# Mutating a minibinder against a MipA/OmpV family protein

The target is a MipA/OmpV family protein from Vibrionaceae.

Target sequence: MKNLMRGMRVSIPLLVLSAPVLAQEQYQDYAFVGAGVTYGESAFSTDGAKAGIEPSLFYNGKYGFIDGSLANYSLTPWLGLSGNLRFAEVSDDFDDIPRGIKNRDGNADLGITVGTVGARLTYLQDVTNVHDGYEIQLHLGRAFDTPFDQWVLSPYVEVDYRSKKLSQHLYNVSAQESAASGLAQFDAEETWVYKAGLISLYDITEQWLAIAKVEFEHHDSNSPLIQNDLAWQISLGGAYKF

Starting binder sequence: MISIRTLKSFLRILLPYVKANAALDKRALKRSGAGSSKSKRRKQQIEEDQEMIEPLEAILEALDELEA

Structure prediction before any mutation:
Amino acid sequence: MKNLMRGMRVSIPLLVLSAPVLAQEQYQDYAFVGAGVTYGESAFSTDGAKAGIEPSLFYNGKYGFIDGSLANYSLTPWLGLSGNLRFAEVSDDFDDIPRGIKNRDGNADLGITVGTVGARLTYLQDVTNVHDGYEIQLHLGRAFDTPFDQWVLSPYVEVDYRSKKLSQHLYNVSAQESAASGLAQFDAEETWVYKAGLISLYDITEQWLAIAKVEFEHHDSNSPLIQNDLAWQISLGGAYKF
Amino acid sequence: MISIRTLKSFLRILLPYVKANAALDKRALKRSGAGSSKSKRRKQQIEEDQEMIEPLEAILEALDELEA
């Protein structure tokens, strides 16, 4: 909102045309919580693939959805208020980043989502004063049945647009970092990030899932911090269905 | 701050994707047995996709009017 105090009386008629709200009693809630082991190479890693652990958190139902670190509360079936936790991407806690490069802190976002858990456009604004920037995420996913009733495959692609301020927080190399690392100084502009992946869900029982995932990630940036043009991760784990 | 043109570009990708998903899900539902867990989840996905088509079209129309 550019200015809250200017009389935006023209926008009132557009708000009266709310989309119809369908009965949520027709939707069946679906949720799982789990964890898995990972193996992969981040965009920032200097020393090959690393093993790790990740949680799996998912909800889709009448109140909205949760997909990992993104939570969305539905105001209508297609519009919601979102929160997100961004964990550190450039951090020597998880990767072998270049020597002399400072860790980039994670942050929390608030924003809005248009769409559903599988097909959505999300705007996220830093509210923790870490970078004061924003990110826009377009997520396009779809579940496909297999010949086995217990087995579902869900491919997805995602395109993220990172504002200049967010990009500077993640990809800049300061003069001090340049001197300490030997990497060139870098002042980032807006950044596009492309992700593609496949999730495999297998019902072990009515309550337990096996989960496998592969994801590829490309950061369209000339930053010297980008050590790998194509990041990748494989995950294998299990989850409890509620 | 995102421009109207950029926002329209994202929505012009999302809308046809949602329409295509709804069509594919209906085809898949006809193949699956009634009452399975896959059938129930697919039916919910179809309803979710269908519900947002008209609102997304309205948002794009409104953005066209604002840009004009």

All structures here are modeled, and every effect on binding is a computed estimate that has not been tested by experiment.

Round 1. Leu24Phe and Lys38Pro leave predicted binding about the same. In the binder's first helix, position 24 trades packing on target Arg142 for packing on target Phe144. In the second helix, proline gives up the lysine's contacts with target Asp145 and Asp149 and its hydrogen bond to the Thr146 backbone. These may matter little, or the mutations may offset each other. The starting sequence remains the working design.

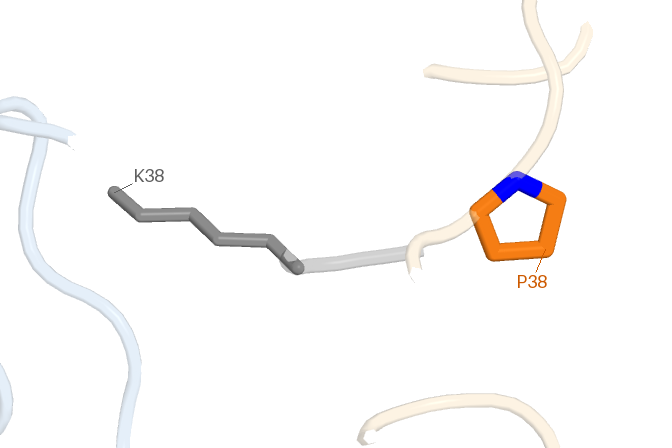
Lys38Pro, with the old side chain gray and the new one orange; target residues, blue in other close-ups, are too distant to be drawn. Dashes in these pictures mark polar contacts in a single prediction; the description keeps to bonds found in a majority of the models.

Round 2. With Met1Ile, Leu24Lys and Arg42Asn, the binder is predicted to bind worse. Its N-terminal residue loses a backbone hydrogen bond to target Tyr134, and position 42 loses a salt bridge to target Asp145. Lys24 still lies against target Arg142, bringing two positive charges together. Any of these could contribute, and none of the mutations is kept.

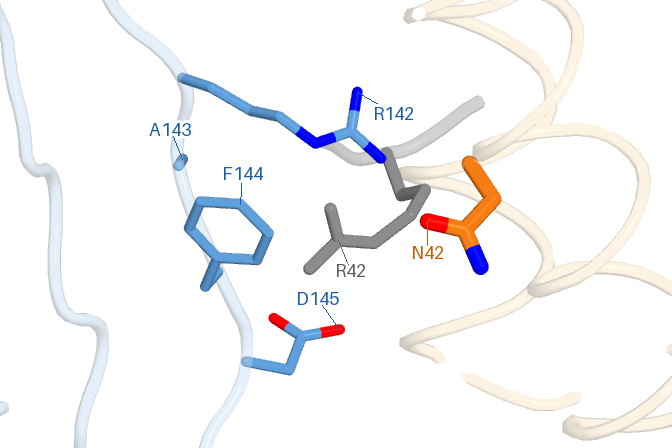
Arg42Asn, with target Arg142, Ala143, Phe144 and Asp145.

Round 3. Ala28Gly with Ser37Gln scores about level with the working design. Neither position holds a lasting contact with the target before or after, which fits the result. The backbone hydrogen bond from binder Met1 to target Tyr134 disappears at no evident cost. The working design is unchanged.

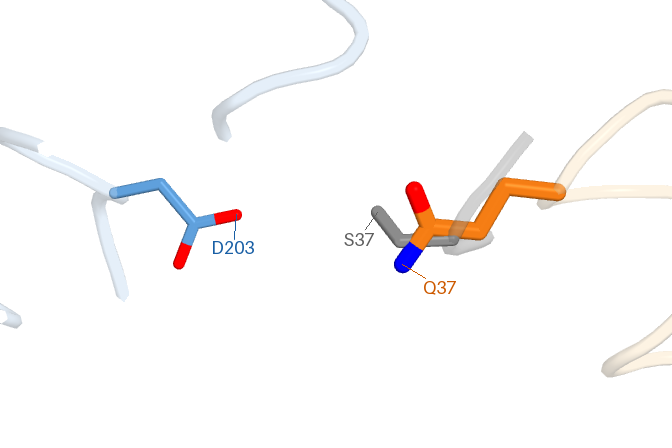
Ser37Gln, with target Asp203.

Round 4. Tyr17Leu and Met52Arg make predicted binding far weaker. In the working design, Tyr17 rests on target Ala119, Leu140 and Gly141 and hydrogen-bonds to the Gly141 backbone, while Met52 covers target Trp78, Gly115 and Thr116. The variant cannot be placed reliably, so its contacts are unknown. Losing the ring or putting a charge on a largely nonpolar patch could be responsible. Both mutations are dropped.

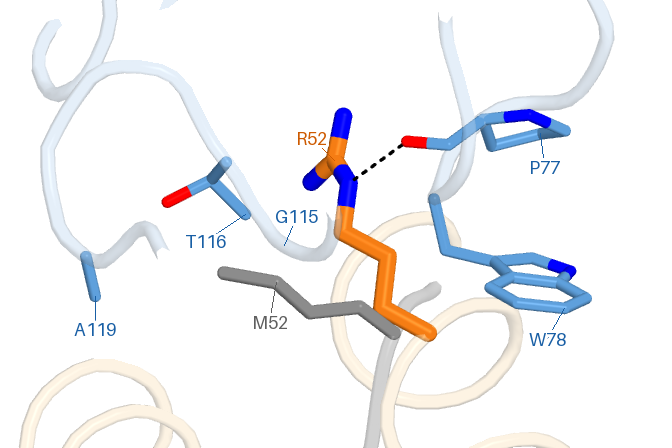
Met52Arg, with target Pro77, Trp78, Gly115, Thr116 and Ala119.

Round 5. Thr6Leu and Glu47Arg give a better predicted binder. Thr6, early in the first helix, has no stable partner, whereas leucine reaches target Ile136, Tyr161 and Trp192. This extends the coverage of a hydrophobic strand surface that binder Phe10 already touches. Position 47 stays off the interface, so Leu6 is the likelier cause, although it is not tested alone. Both mutations enter the working design.

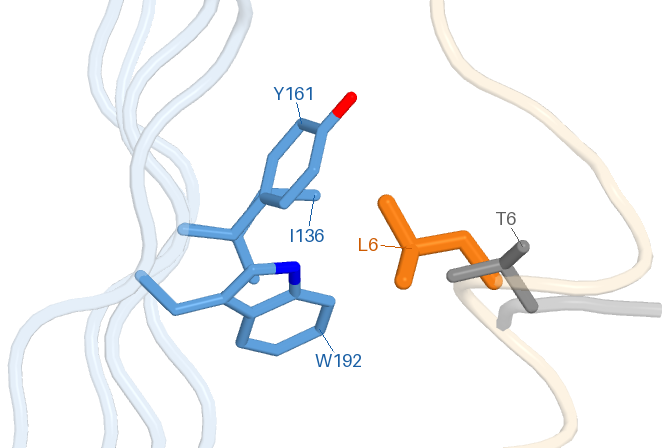
Thr6Leu, with target Ile136, Tyr161 and Trp192.

Round 6. The variant with Gln45Asn and Pro55Gly scores above the working design. The shorter Asn45 lets go of target Gln24, and Gly55 only grazes target Trp78, where proline packs. Elsewhere, binder Tyr17 settles against target Gly141, and binder Arg42 no longer sits near the like charge of target Arg142. Removing a helical proline may let the binder seat better, but the local contacts do not explain the gain. Both mutations are carried forward.

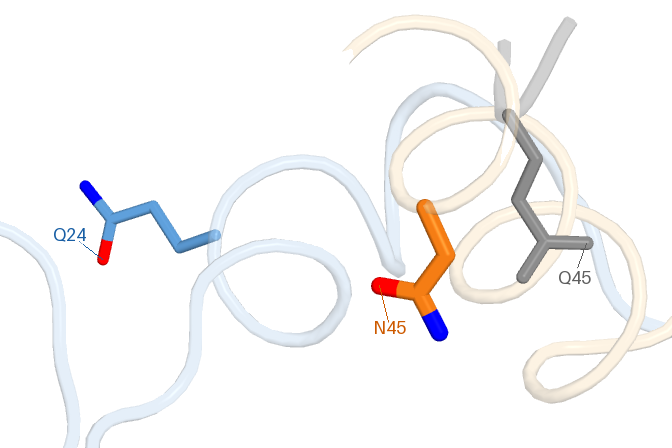
Gln45Asn, with target Gln24.

Round 7. Predicted binding is weaker with Leu14Thr and Ala28Val. Leu14 spans target Ala119, Arg120 and Leu138, while the smaller, more polar threonine reaches only Leu138. Val28 finds target Val21, but the binder shifts and its Tyr17 loses packing on target Gly141. Thinner coverage of the strands plausibly outweighs the new contact, and the variant is set aside.

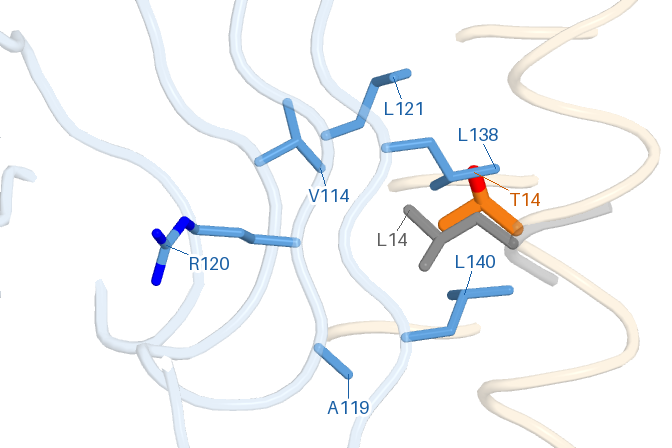
Leu14Thr, with target residues including Ala119, Arg120 and Leu138.

Round 8. Arg31Met, Lys38Met and Gly55Trp produce a poorer predicted binder. Positions 31 and 38 have no persistent target contact in either model. Trp55 gains packing on target Trp78 and Val114, yet the binder moves and its Ile59 comes off Trp78. The large ring may displace existing packing instead of adding to it. The working design stands.

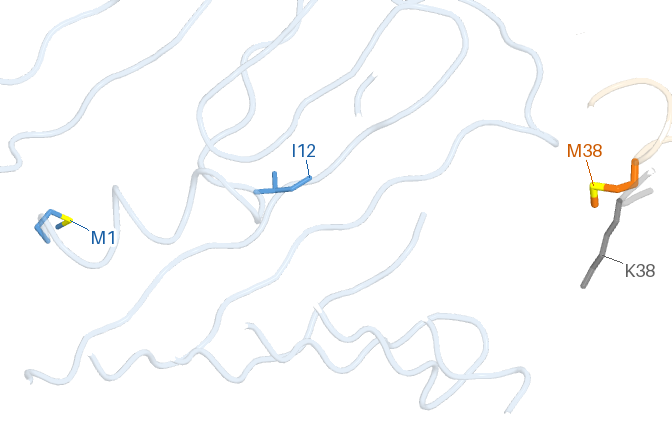
Lys38Met, with target Met1 and Ile12.

Round 9. Ile2Pro and Arg42Tyr strengthen predicted binding. In the binder's N-terminal loop, proline keeps the isoleucine's contacts with target Tyr134 and Ile136 and adds Tyr123; proline rings often pack well against aromatics. Tyr42 hydrogen-bonds to target Asp145, which Arg42 by now only brushes, and binder Leu6 regains packing on target Ile136. Either mutation could account for the gain, and both are kept.

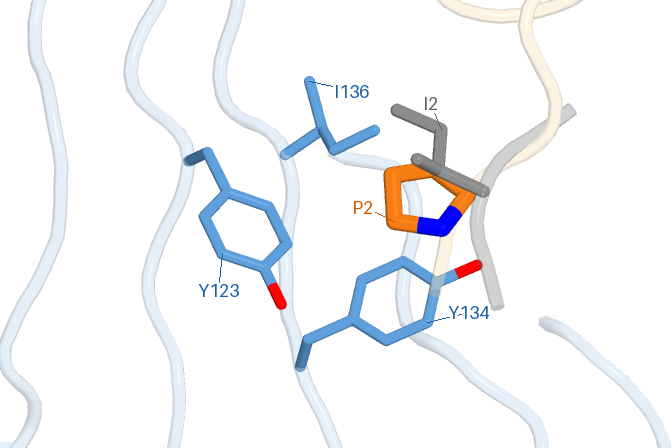
Ile2Pro, with target Tyr123, Tyr134 and Ile136.

Round 10. Phe10Tyr with Leu56Phe scores below the working design. Tyr10 retains the phenylalanine's packing on target Leu121, Ile136, Leu138, Tyr161 and Trp192, adds Val159, and hydrogen-bonds to the Val159 and Tyr161 backbones. Position 56 spreads from target Val114 onto Trp78 and Gly115. However, binder Tyr42 loses its bond to target Asp145, and binder Ile59 leaves target Val114. Those losses, or the cost of burying a hydroxyl, may exceed the gains. Neither mutation is adopted.

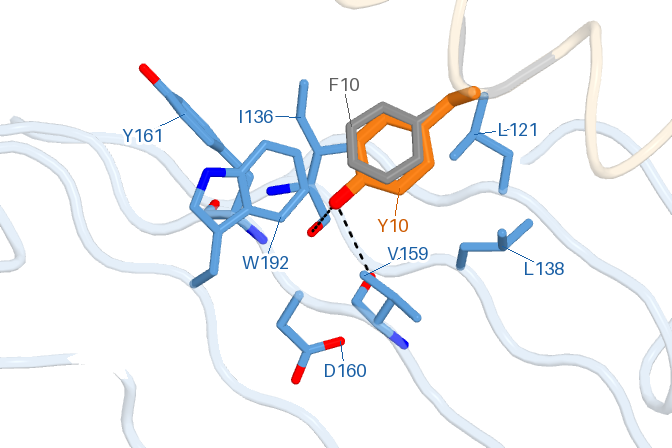
Phe10Tyr, with target residues including Leu121, Ile136, Leu138, Val159, Tyr161 and Trp192.

Round 11. With Gln44Ala, Glu51Met and Met52Thr, the binder is predicted to bind better. Ala44 still touches target Tyr27, and Met51 lies against target Pro77, which the glutamate hardly reaches. Thr52 keeps target Trp78 but releases Gly115 and Ala119, while binder Glu48 gains packing on target Thr116. A nonpolar residue at 51 and smaller neighbors may fit these loops more comfortably, though their effects cannot be separated. All three join the working design.

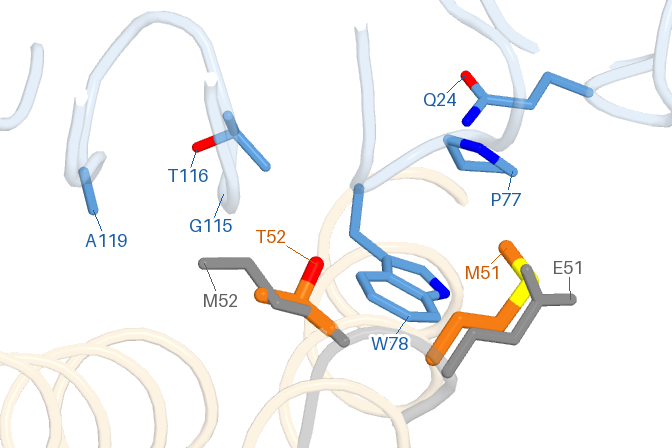
Met52Thr and Glu51Met, with target residues including Pro77, Trp78, Gly115 and Thr116.

Round 12. Leu14Ala, Thr52Val and Ile59Tyr weaken predicted binding. Ala14 loses target Ala119 and Arg120 and scarcely reaches Leu138, and binder Tyr17 again loses packing on target Gly141. Val52 holds on to target Trp78, whereas Tyr59 leaves it and keeps only Val114. The resemblance to round 7 suggests that shrinking position 14 is costly. The mutations are discarded.

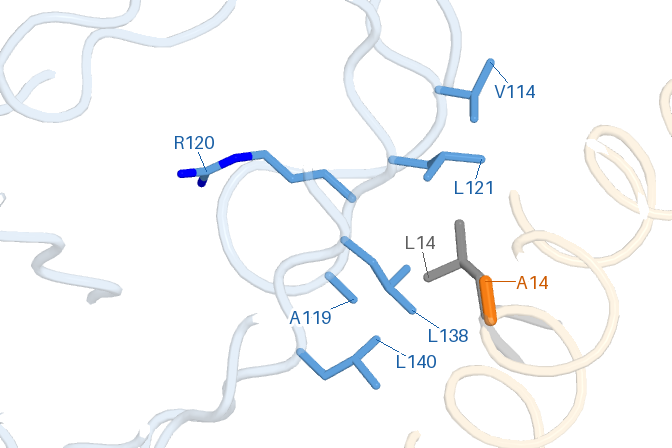
Leu14Ala, with target residues including Ala119, Arg120 and Leu138.

Round 13. Predicted binding is essentially unchanged by Tyr17Phe, Leu24Met and Asp49Ser. Phe17 covers target Ala119, Leu140 and Gly141 as tyrosine does but lacks its hydrogen bond, suggesting that the ring matters more than the hydroxyl. Met24 preserves the leucine's contacts with target Arg142 and Phe144, and position 49 has no lasting partner either way. The working design stays as it is.

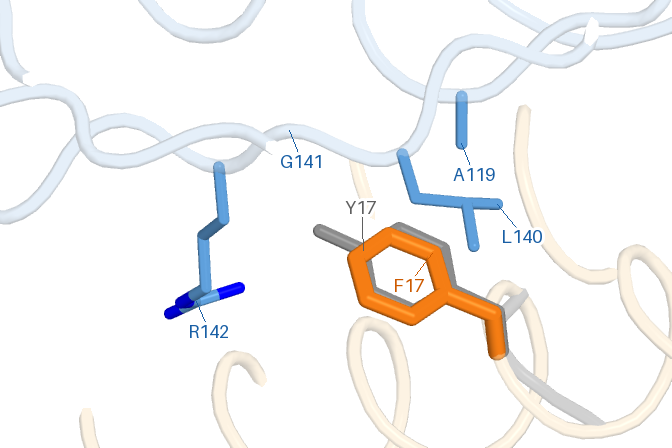
Tyr17Phe, with target Ala119, Leu140, Gly141 and Arg142.

Round 14. Tyr17Phe and Leu24Met, now with Glu67Gln, score on a par with the working design. Positions 17 and 24 keep their packing partners, and position 67, near the binder's C-terminus, remains off the interface. The repeat supports the inference that the hydrogen bond to target Gly141 is dispensable. Nothing is carried forward.

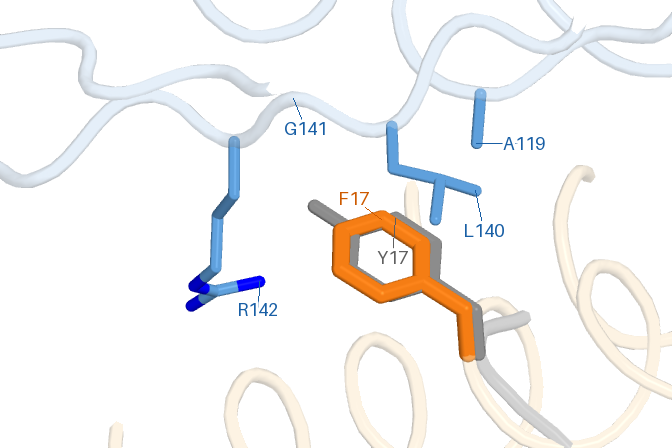
Tyr17Phe, shown beside target Ala119, Leu140, Gly141 and Arg142.

Round 15. The variant carrying Pro2Val, Leu14Ile and Arg47Tyr is a poorer predicted binder. Val2 touches the same residues as proline, and position 47 still has no stable partner. Ile14 keeps target Arg120 and Leu138 but exchanges Ala119 for Leu140, while binder Glu48 loses target Thr116. Isoleucine matches leucine in size, so shape may matter at 14, although the other mutations could contribute. The variant is dropped.

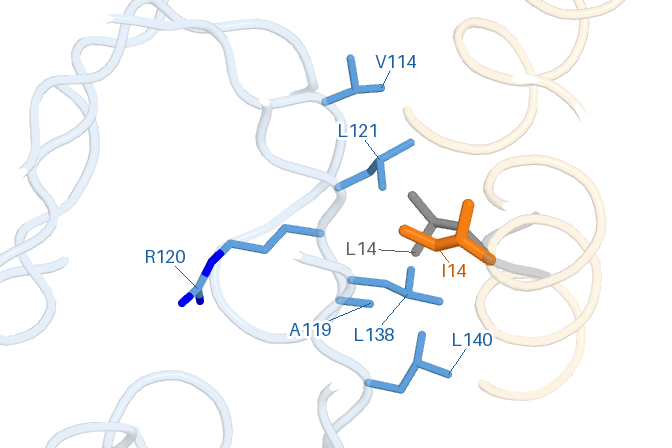
Leu14Ile, with target residues including Ala119, Arg120, Leu138 and Leu140.

Round 16. Leu14Pro with Leu24Asp scores far below the working design. Pro14 retains only target Leu138 and probably disturbs the first helix, where Leu6 and Tyr17 also lose some packing. Asp24 forms a salt bridge with target Arg142 in place of the leucine's packing on Arg142 and Phe144, while binder Lys38 loses a salt bridge with target Asp149. The new charge pair does not rescue the variant, and neither mutation is kept.

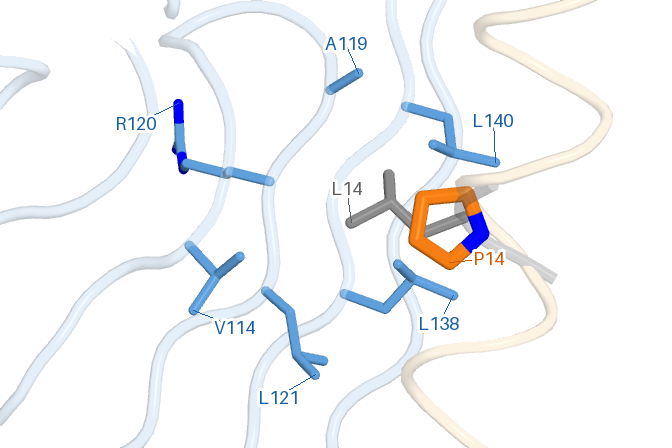
Leu14Pro, with target residues including Ala119, Arg120 and Leu138.

Round 17. With Leu24Ser, Tyr42Lys and Gly55Phe, the binder is predicted to bind far worse. No dependable placement emerges, so only the old contacts offer clues. The mutations replace the leucine lying on target Arg142 and Phe144 and the tyrosine bonded to target Asp145. They also put bulk at position 55, near target Trp78, as in round 8. The cause remains uncertain, and the working design is retained.

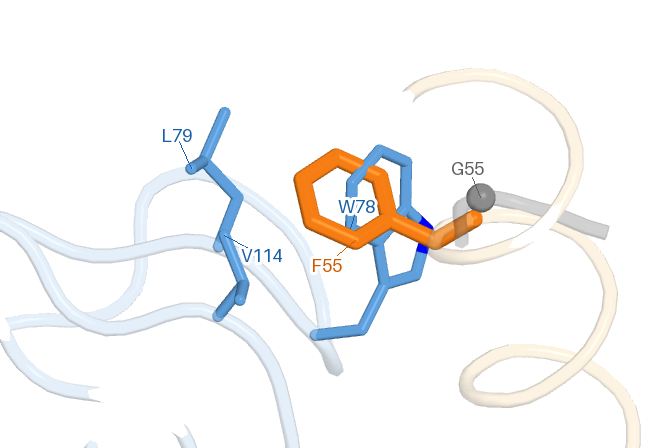
Gly55Phe, with the variant laid onto the working design's pose beside target Trp78, Leu79 and Val114.

The best design overall is the one from round 11, which carries Ile2Pro, Thr6Leu, Arg42Tyr, Gln44Ala, Gln45Asn, Glu47Arg, Glu51Met, Met52Thr and Pro55Gly. Its predicted binding is far stronger than that of the starting binder, and its interface is modeled with confidence.

Final binder sequence: MPSIRLLKSFLRILLPYVKANAALDKRALKRSGAGSSKSKRYKANIREDQMTIEGLEAILEALDELEA

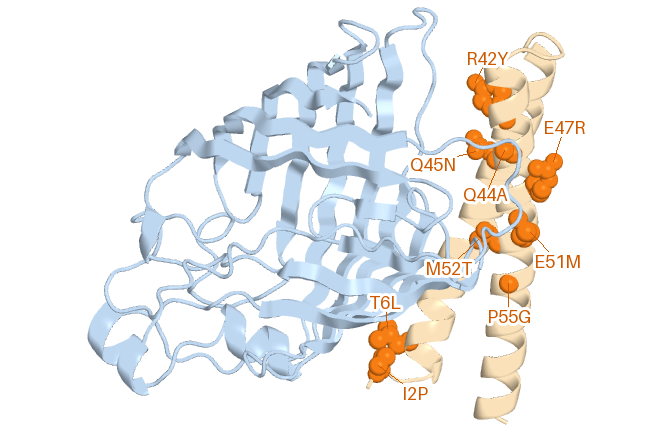
The final complex, with the target pale blue, the binder pale orange and the side chains that differ from the start as orange spheres.

Against this target, the predictions favor a continuous hydrophobic face laid across the strands. Binder Pro2, Leu6, Phe10, Leu11, Ile13, Leu14 and Tyr17 supply it, covering a target surface that includes Ala119, Leu121, Tyr123, Ile136, Leu138, Tyr161 and Trp192. Leucine appears best at 14, since every replacement tried scores lower, though always alongside other mutations. Position 17 accepts tyrosine or phenylalanine, while phenylalanine is the safer choice at 10.

At the target's loops, the predictions favor a sizable nonpolar residue at binder position 24, against target Arg142 and Phe144. Polar contacts lie nearby: binder Asp25 pairs with target Arg142, binder Arg41 and Tyr42 with target Asp145, and binder Lys38, less consistently, with target Asp149. Binder Met51, Thr52, Leu56 and Ile59 cover target Pro77, Trp78 and Val114 with moderately sized side chains, and glycine suits position 55.

The changes to avoid, judging from combined mutations, are proline or a small residue at 14, polar or charged residues at 24, arginine at 52, and aromatic bulk at 55, 56 or 59. An added contact is no guarantee of stronger predicted binding, especially when it comes at the expense of packing already in place.